A nanobody against a DUF1905 domain-containing protein

Target sequence: MELAFTGQVIEWRGPSPYYFVPVPEEESADIREVASLATYGWGVIPVDARIGAIEFTTSLFPKDGHYLLPLKAAVRKPQGLSAGDEVAIELTVRL

Starting nanobody: QVQLVESGGGSVQAGGSLRLSCAASGQLSGVIMLGWFRQAPGKEREGVAALFWGIPNHYYADSVKGRFTVSLDNAKNTVYLQMNSLKPEDTALYYCAAMVWKDGRPGGTDYEYYWGQGTQVTVSA

Here is the predicted structure of the unmutated complex.
């Protein structure tokens, strides 16, 4: 399953700060339909993602019927992404 | 790097309640989620309930929604599983787990689970 969307970078304050992009409602609904086949626990979904020229492997985290795409430092910093920035994302859910 | 110690397992009759505890210690700065898996005899391990560290967000498997509650005591770094209205099919070895950035820092490259030793829950008819 391949998806493309734009989202806004958010900051999550755990023991240390994390950054995520929320997956929009329409795309989250598509992911929910395949979640049972794709998850490896707690509703966490393995994905391949691309932002501009940067390709990376990560996982989606479920939140209130939606999903969060984490922006690891190795992805975020080279692109200068900060909380509040809009970013275009291409996502592949591995089935 | 992350140590997890479960307690609170035991035997109970159907309809009863149990509360599991899991004390987390070690390098906790990279923890994203804390929670519980279970494995019944002859079945695959399944995710039961979890919470995001630092955000009020929870995951529950459909089979336990409305009956189980996961919570965190930040002062004690202890995650709890309150299990109510227990059924015989809830019988399993319950594992505490932490999902962590592999290098222990937020924004690391990969994630991995750290596991406790497990605590047995047995629900009799």
């Amino acid at each position: 399953m391949e998806l493309a969307f734009t989202g806004q970078v958010i900051e999550w304050r755990g023991p240390s700060p994390y950054y995520f992009v929320p997956v929009p409602e329409e795309e989250s609904a598509d992911i929910r339909e395949v979640a049972s086949l794709a998850t490896y626990g707690w509703g966490v979904i393995p994905v391949d993602a691309r932002i501009g020229a940067i390709e990376f492997t990560t996982s989606l985290f479920p939140k209130d019927g939606h999903y969060l795409l984490p922006l690891k430092a190795a992805v975020r910093k080279p692109q200068g992404l900060s909380a509040g920035d809009e970013v275009a994302i291409e996502l592949t859910v591995r089935l | 790097q992350v140590q997890l110690v479960e307690s609170g397992g035991g035997s109970v009759q159907a309809g009863g309640s149990l509360r599991l505890s899991c004390a987390a210690s070690g390098q906790l700065s990279g923890v994203i989620m804390l929670g519980w898996f279970r494995q019944a005899p002859g079945k695959e391990r399944e995710g039961v309930a979890a919470l995001f560290w630092g955000i009020p967000n929870h995951y529950y498997a459909d089979s336990v929604k409305g009956r189980f509650t996961v919570s965190l005591d930040n002062a004690k770094n202890t995650v709890y599983l309150q299990m109510n209205s227990l059924k015989p099919e809830d019988t399993a070895l319950y594992y505490c787990a932490a999902m962590v950035w592999k290098d222990g820092r937020p924004g690391g490259t990969d994630y991995e689970y750290y596991w406790g030793q497990g605590t047995q829950v047995t629900v009799s008819a």

The site spanned target strands bearing T58, F61 and P70 and loops bearing W12, W42 and K72. Side chains from the nanobody's framework and all three binding loops (CDRs) surrounded target W42. Numbering is sequential along each chain and follows no antibody scheme. Every structure and change in binding described here was computed, not measured. Each variant was compared with its parent, the best design up to that point.

1. The first variant combined S29D, I55E, G108R and Y111E. Binder S29 had hydrogen-bonded to target Y18, I55 lay against target W12, G108 grazed target K72, and Y111 engaged target T58 and F61. Predicted binding was essentially unchanged, and the parent stayed. E55 gained a salt bridge to target K63, while R108 and E111 had no lasting partners, so gains and losses may have cancelled.

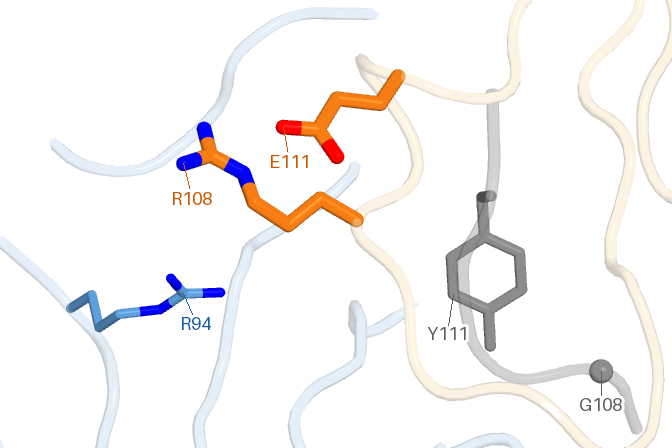
Y111E and G108R near target R94, with the parent laid onto the new pose, old side chains gray, new ones orange and target residues blue. Only one of the repeated predictions is pictured each time, with dashes for its possible hydrogen bonds; the description keeps to bonds found in a majority of the models.

2. Next came G54R, W101D and T109D. Binder W101 had rested on target Y18, P70 and K72, while G54 and T109 made only glancing contacts. The modelled interaction got stronger, and this variant became the parent. R54 and neighboring I55 now met target Y18, but the aspartates only brushed the target. Negative charge near target K72 may have helped, though no mutation was tested alone.

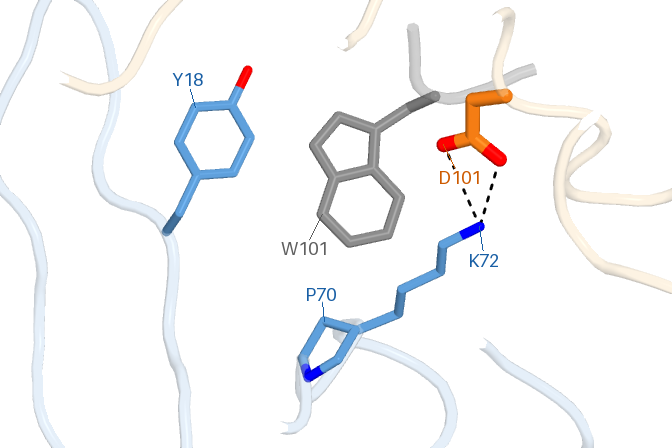
W101D with target Y18, P70 and K72.

3. P56I, A97V and D103N replaced residues that had contacted target W12, W42 and K72, respectively, the last through a salt bridge. Predicted binding was reduced, so the parent was kept. The bridge disappeared, and although V97 still met target W42, binder Y113 no longer did. The branched valine may have crowded that tryptophan.

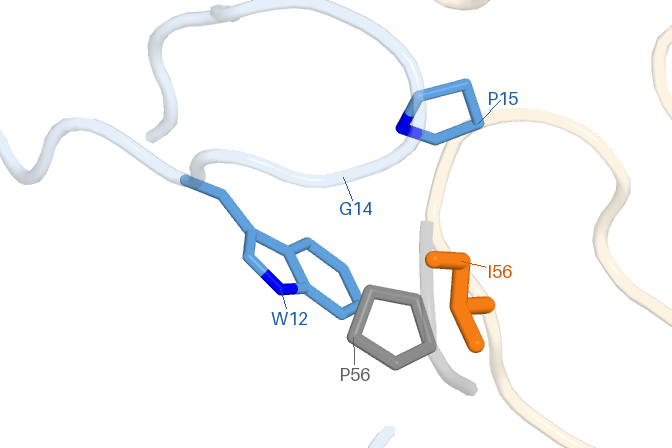
P56I with target W12, G14 and P15.

4. G35K, F52N and Y59S were made together. Binder G35 had skimmed target W42, Y59 leaned on the same residue, and F52 met target F61. The set was computed to be strongly unfavorable and was dropped. No reliable complex emerged, leaving no contacts to read. Removing two aromatic rings and placing a long, charged side chain by target W42 plausibly spoiled the fit.

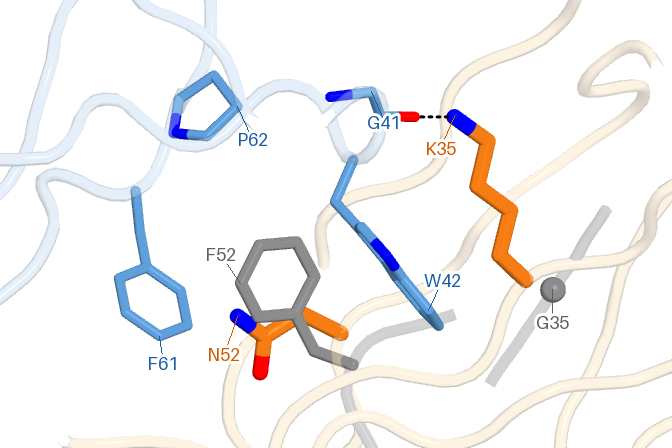
G35K and F52N with target G41, W42, F61 and P62.

5. This variant carried N57S and M99L. Binder N57 had hydrogen-bonded to the backbone of target P62 and touched K63, while M99 lay against target F61. Predicted binding improved, and both mutations were carried forward. S57 made only light contact, but L99 reached target V44 as well as F61. Leucine may have suited this hydrophobic patch better, though its effect was not separated from the serine's.

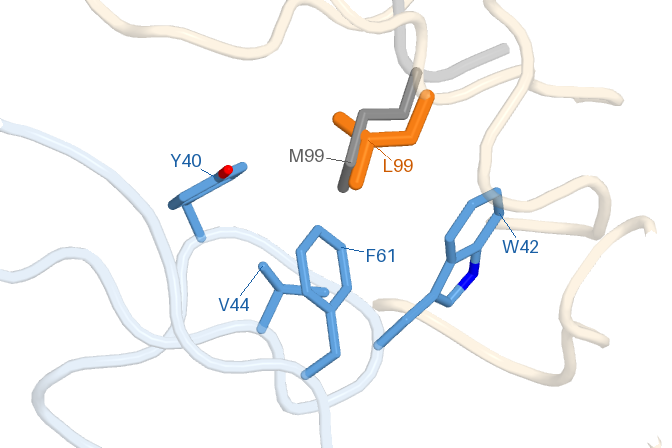
M99L with target Y40, W42, V44 and F61.

6. P56D, D103N, G108N and Y113F followed. Binder Y113 had rested on target Y40 and W42 and hydrogen-bonded to the G41 backbone. The other three, including D103 by now, had little or no contact. The modelled interaction strengthened, giving a new parent. F113 kept both aromatic contacts, suggesting the hydroxyl was dispensable. N108 hydrogen-bonded to target T57, and binder F52 gained target F20, either of which may have contributed.

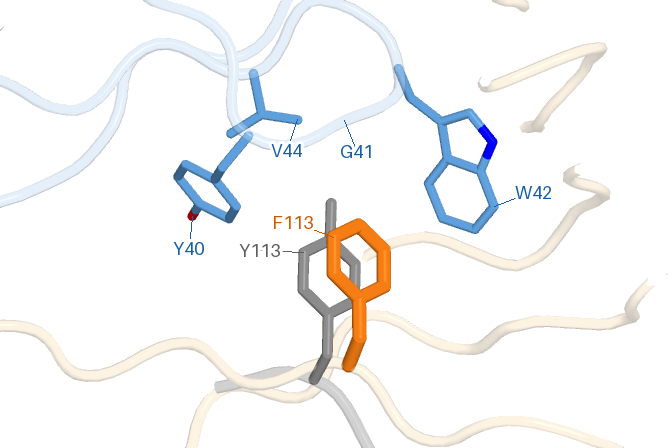
Y113F with target Y40, G41, W42 and V44.

7. M33V and G104P altered a methionine spanning target W42 and F61 and a glycine with no regular partner. The pair was computed to be unfavorable and was not kept. V33 retained only target W42, and P104 grazed target K72. Valine was probably too short to bridge both rings, although proline could also have strained CDR3.

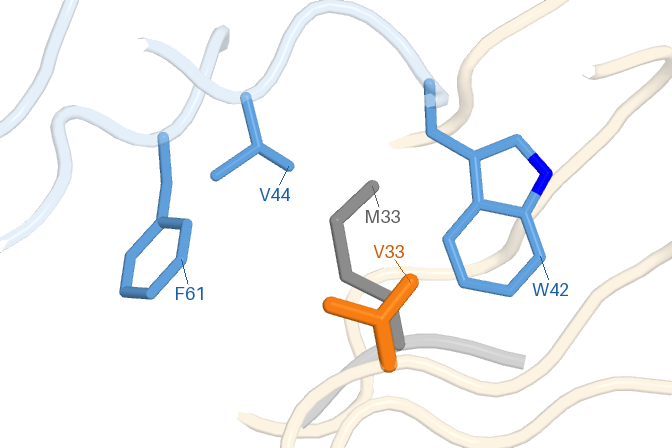
M33V with target W42, V44 and F61.

8. The next mutations were S57G and F113M. In this parent, S57 hydrogen-bonded to the backbone of target P62, and F113 lay against target Y40 and W42. Predicted binding stayed about level, and the parent remained. G57 lost contact, but M113 kept both partners and binder L99 regained target F61. Another large hydrophobic side chain could apparently stand in for phenylalanine.

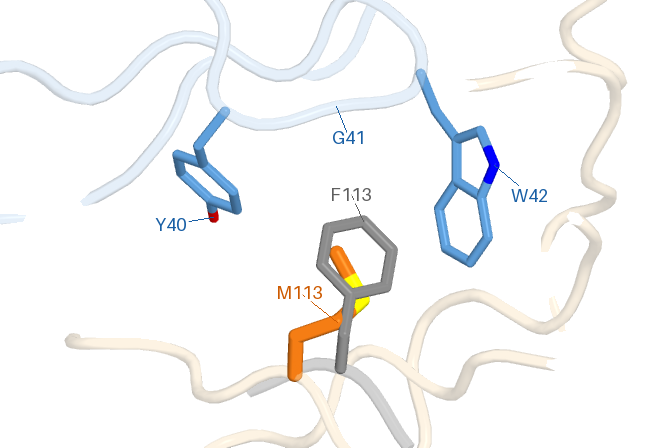
F113M with target Y40, G41 and W42.

9. R54I, L99F, D101N and G107V were combined. Binder R54 had brushed target P15, L99 met target Y40 and V44, D101 formed a salt bridge with target K72, and G107 shared a backbone hydrogen bond with target T57. The modelled interaction got weaker, and the variant was set aside. I54, F99 and V107 added contacts with target Y18, F61 and F56, respectively, but N101 had no partner. The lost charge pair may have outweighed the added hydrophobic contact.

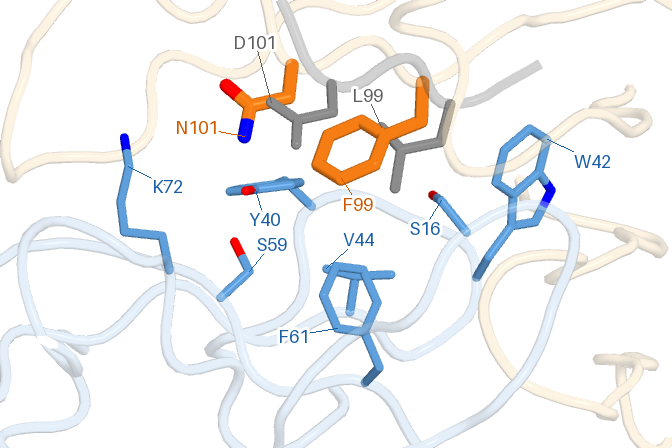
L99F and D101N with target Y40, V44, F61 and K72.

10. This variant introduced L34F, I55T, A97G and F113L. Binder I55 had engaged target W12 and K63. The others bordered target W42, L34 only faintly, and F113 also met target Y40. Predicted binding fell sharply, and the parent stood. T55 merely skimmed target R13 and G14, G97 hardly reached target W42, and L113 lost target Y40, while F34 stayed peripheral. Shrinking three nonpolar side chains probably loosened the interface.

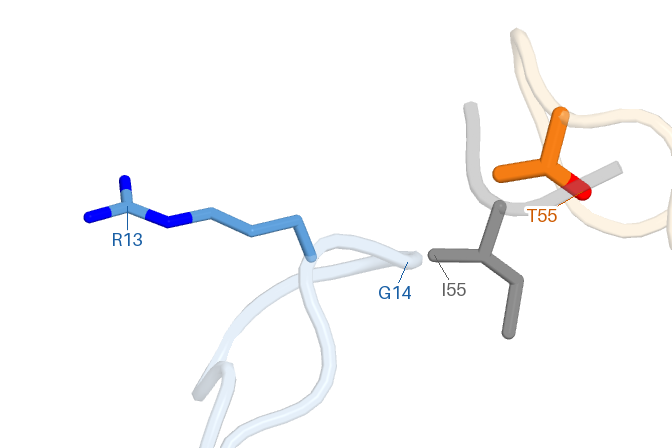
I55T near target R13 and G14, with the parent laid onto the new pose.

11. L99F and D101N returned as a pair, replacing the leucine against target Y40 and V44 and the aspartate paired with target K72. They were computed to be strongly unfavorable and were discarded. Again F99 added target F61 and the salt bridge vanished. Lost charge is a plausible cause, but phenylalanine's bulk cannot be excluded. The other two mutations in variant 9 apparently softened the cost.

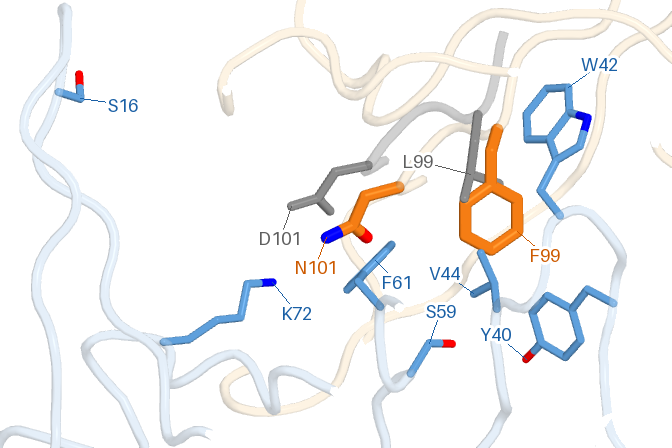
L99F and D101N with target Y40, V44, F61 and K72.

12. G104P, P106G and G107P rearranged the prolines and glycines of CDR3. Binder G104 had lacked a partner, P106 grazed target A74, and G107 bonded to the backbone of target T57. The modelled interaction was about as strong as before, so the parent stayed. P107, which has no backbone NH, lost that bond and settled on target A74. New hydrogen bonds from binder N103, R105 and N108 may have compensated.

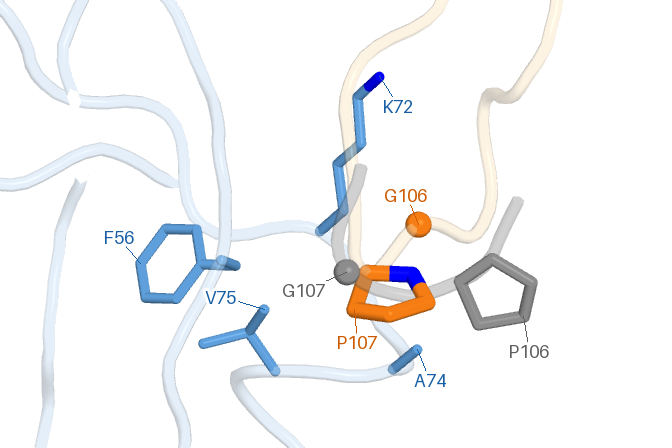
G107P and P106G with target F56, K72, A74 and V75.

13. M33V and G104P were tried again, now with H58T. Of the original residues, only M33 had held consistent contacts, with target W42 and F61. Predicted binding was reduced, and nothing was carried forward. V33 again missed target F61, and T58 found no partner. Since G104P had been tolerated in variant 12, albeit in different company, the shorter side chain at 33 was the likelier cause.

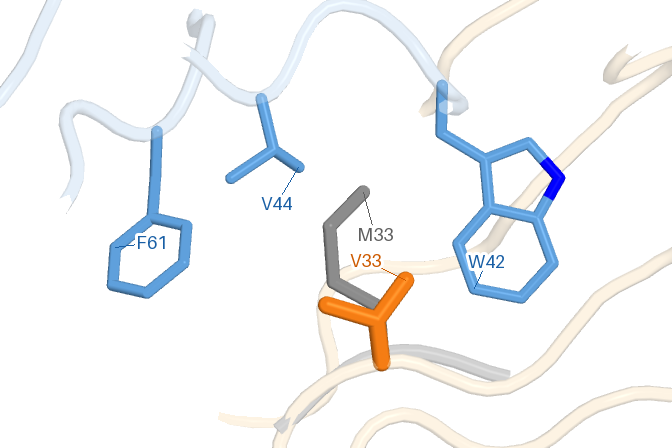
M33V with target W42, V44 and F61.

14. R54G, D109E and Y111L came next. Binder D109 had hydrogen-bonded to target T57 and T58 and formed a salt bridge with K72. Y111 covered target S59 and F61, and R54 brushed target P15. The modelled interaction became much weaker, leaving the parent in place. E109 kept its charge but lost those bonds, L111 retained only target F61, and G54 had no partner. Glutamate's extra length may have disrupted the polar network, though all three mutations could have contributed.

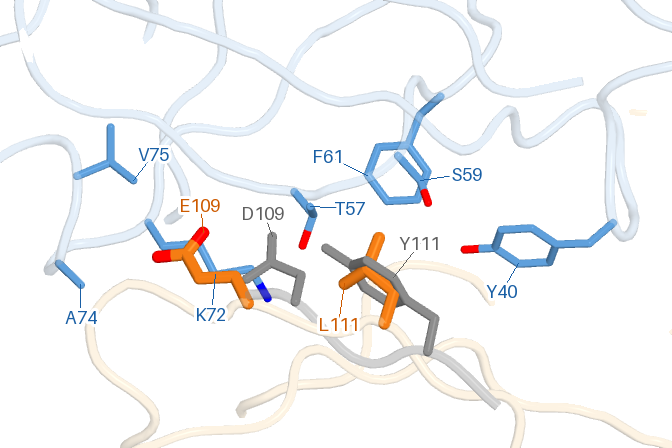
Y111L and D109E with target T57, S59, F61 and K72.

15. V31E, A97D, D101N and D109T altered a valine without regular contacts, the alanine against target W42, and both aspartates paired with target K72. Predicted binding was greatly reduced, and the variant was dropped. Its placement was too uncertain to interpret. Burying a charge beside the tryptophan while removing both partners of the lysine would be expected to cost heavily.

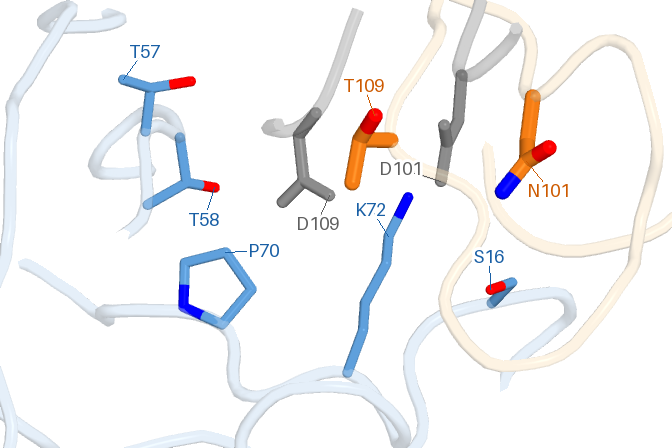
D109T and D101N near target T57, T58 and K72, with the variant laid onto the parent's pose.

16. S57Y and G107W put aromatic rings where serine had contacted target P62 and K63 and glycine had bonded to target T57. The combination was computed to be unfavorable and was not adopted. W107 kept its backbone bond and reached target I54. Y57 lay against target P62 and K63 without the hydrogen bond, and binder Y59 lost target G43. Variant 8 had tolerated losing the serine's bond, so the contacts gave no clear explanation.

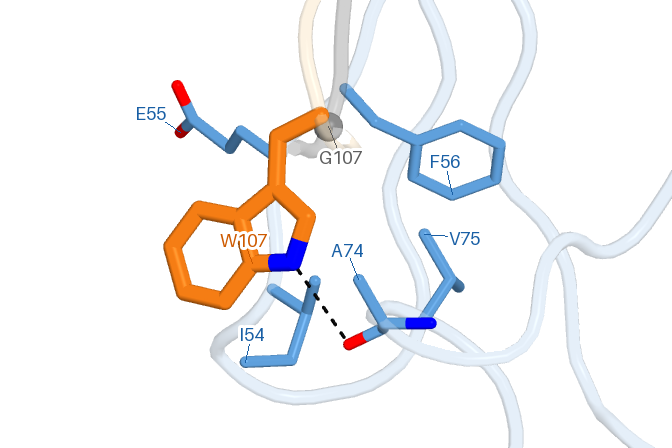
G107W with target I54, E55, F56, A74 and V75.

17. G35N, I55F and Y59F were made together. Binder G35 had skimmed target W42, I55 engaged target W12 and K63, and Y59 rested on target W42 and G43. Predicted binding dropped steeply, and the parent was retained. No trustworthy arrangement of the complex was found. As in variant 4, a side chain at 35 may have crowded target W42, but both variants also removed the hydroxyl of binder Y59.

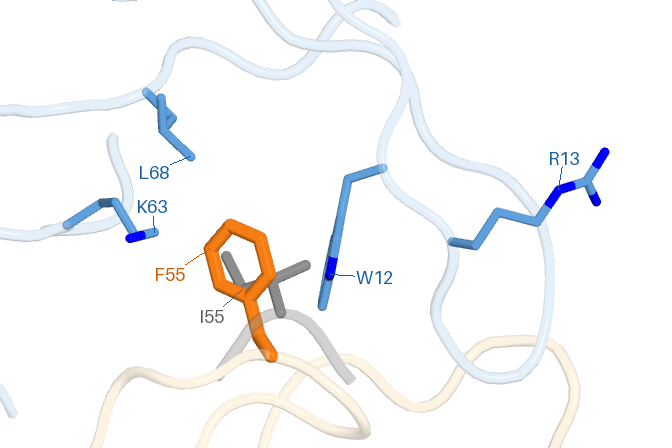
I55F with target W12, R13, K63 and L68.

18. F52P, W53D and N103H replaced the ring against target F20 and F61 and two residues without lasting contacts. The modelled interaction weakened, and the parent stayed. P52 and H103 had no partners, and D53 only grazed target W12. Binder I55 shifted from target W12 to F20 and L68, perhaps an incomplete replacement for the missing phenylalanine.

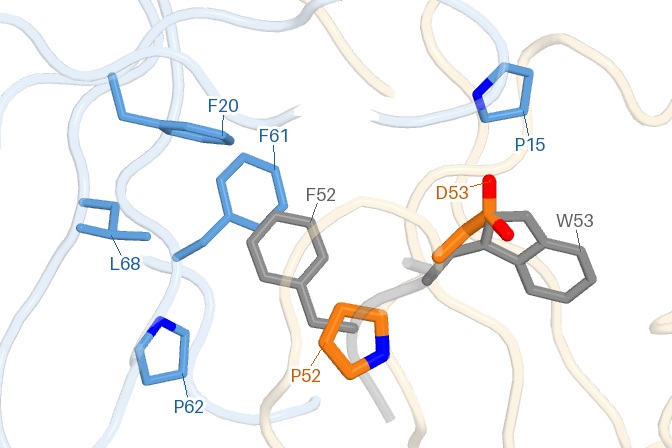
F52P and W53D with target P15, F20, F61, P62 and L68.

The best design overall was variant 6, carrying G54R, P56D, N57S, M99L, W101D, D103N, G108N, T109D and Y113F. Its predicted binding was greatly improved over the start, with moderate confidence in the modelled interface.

Final nanobody: QVQLVESGGGSVQAGGSLRLSCAASGQLSGVIMLGWFRQAPGKEREGVAALFWRIDSHYYADSVKGRFTVSLDNAKNTVYLQMNSLKPEDTALYYCAALVDKNGRPGNDDYEFYWGQGTQVTVSA

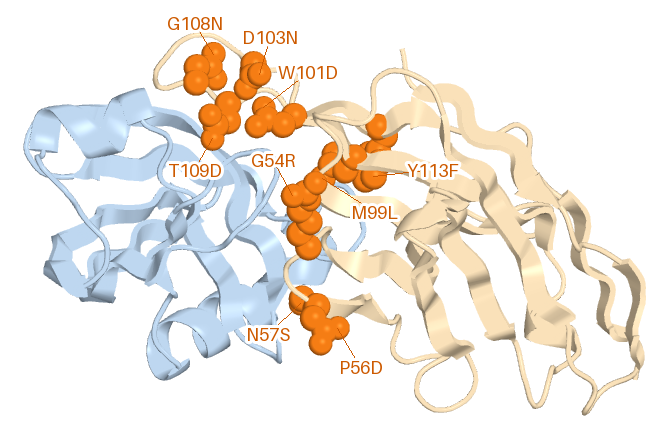
The whole final complex, with the target pale blue, the binder pale orange and side chains that differ from the start as orange spheres.

The predictions favor a close-fitting hydrophobic surround for target W42 and F61. On the binder, that means a long methionine at 33, aromatic rings at 37, 52 and 59, and small residues at 35, 50 and 97. Leucine at 99 and phenylalanine or methionine at 113 extend this surface to target Y40, while isoleucine at 55 covers target W12. Beside it, they favor aspartates at binder 101 and 109 facing target K72, with CDR3 hydrogen bonds to target T57 and T58.

They disfavor bulk or charge at binder 35 and 97, shorter side chains at 33 and 52, and neutralizing the aspartates or lengthening the one at 109. Because mutations always came in groups, these preferences remain inferences, but extra hydrophobic contacts were not enough to improve predicted binding when the charge pairing with target K72 was disturbed.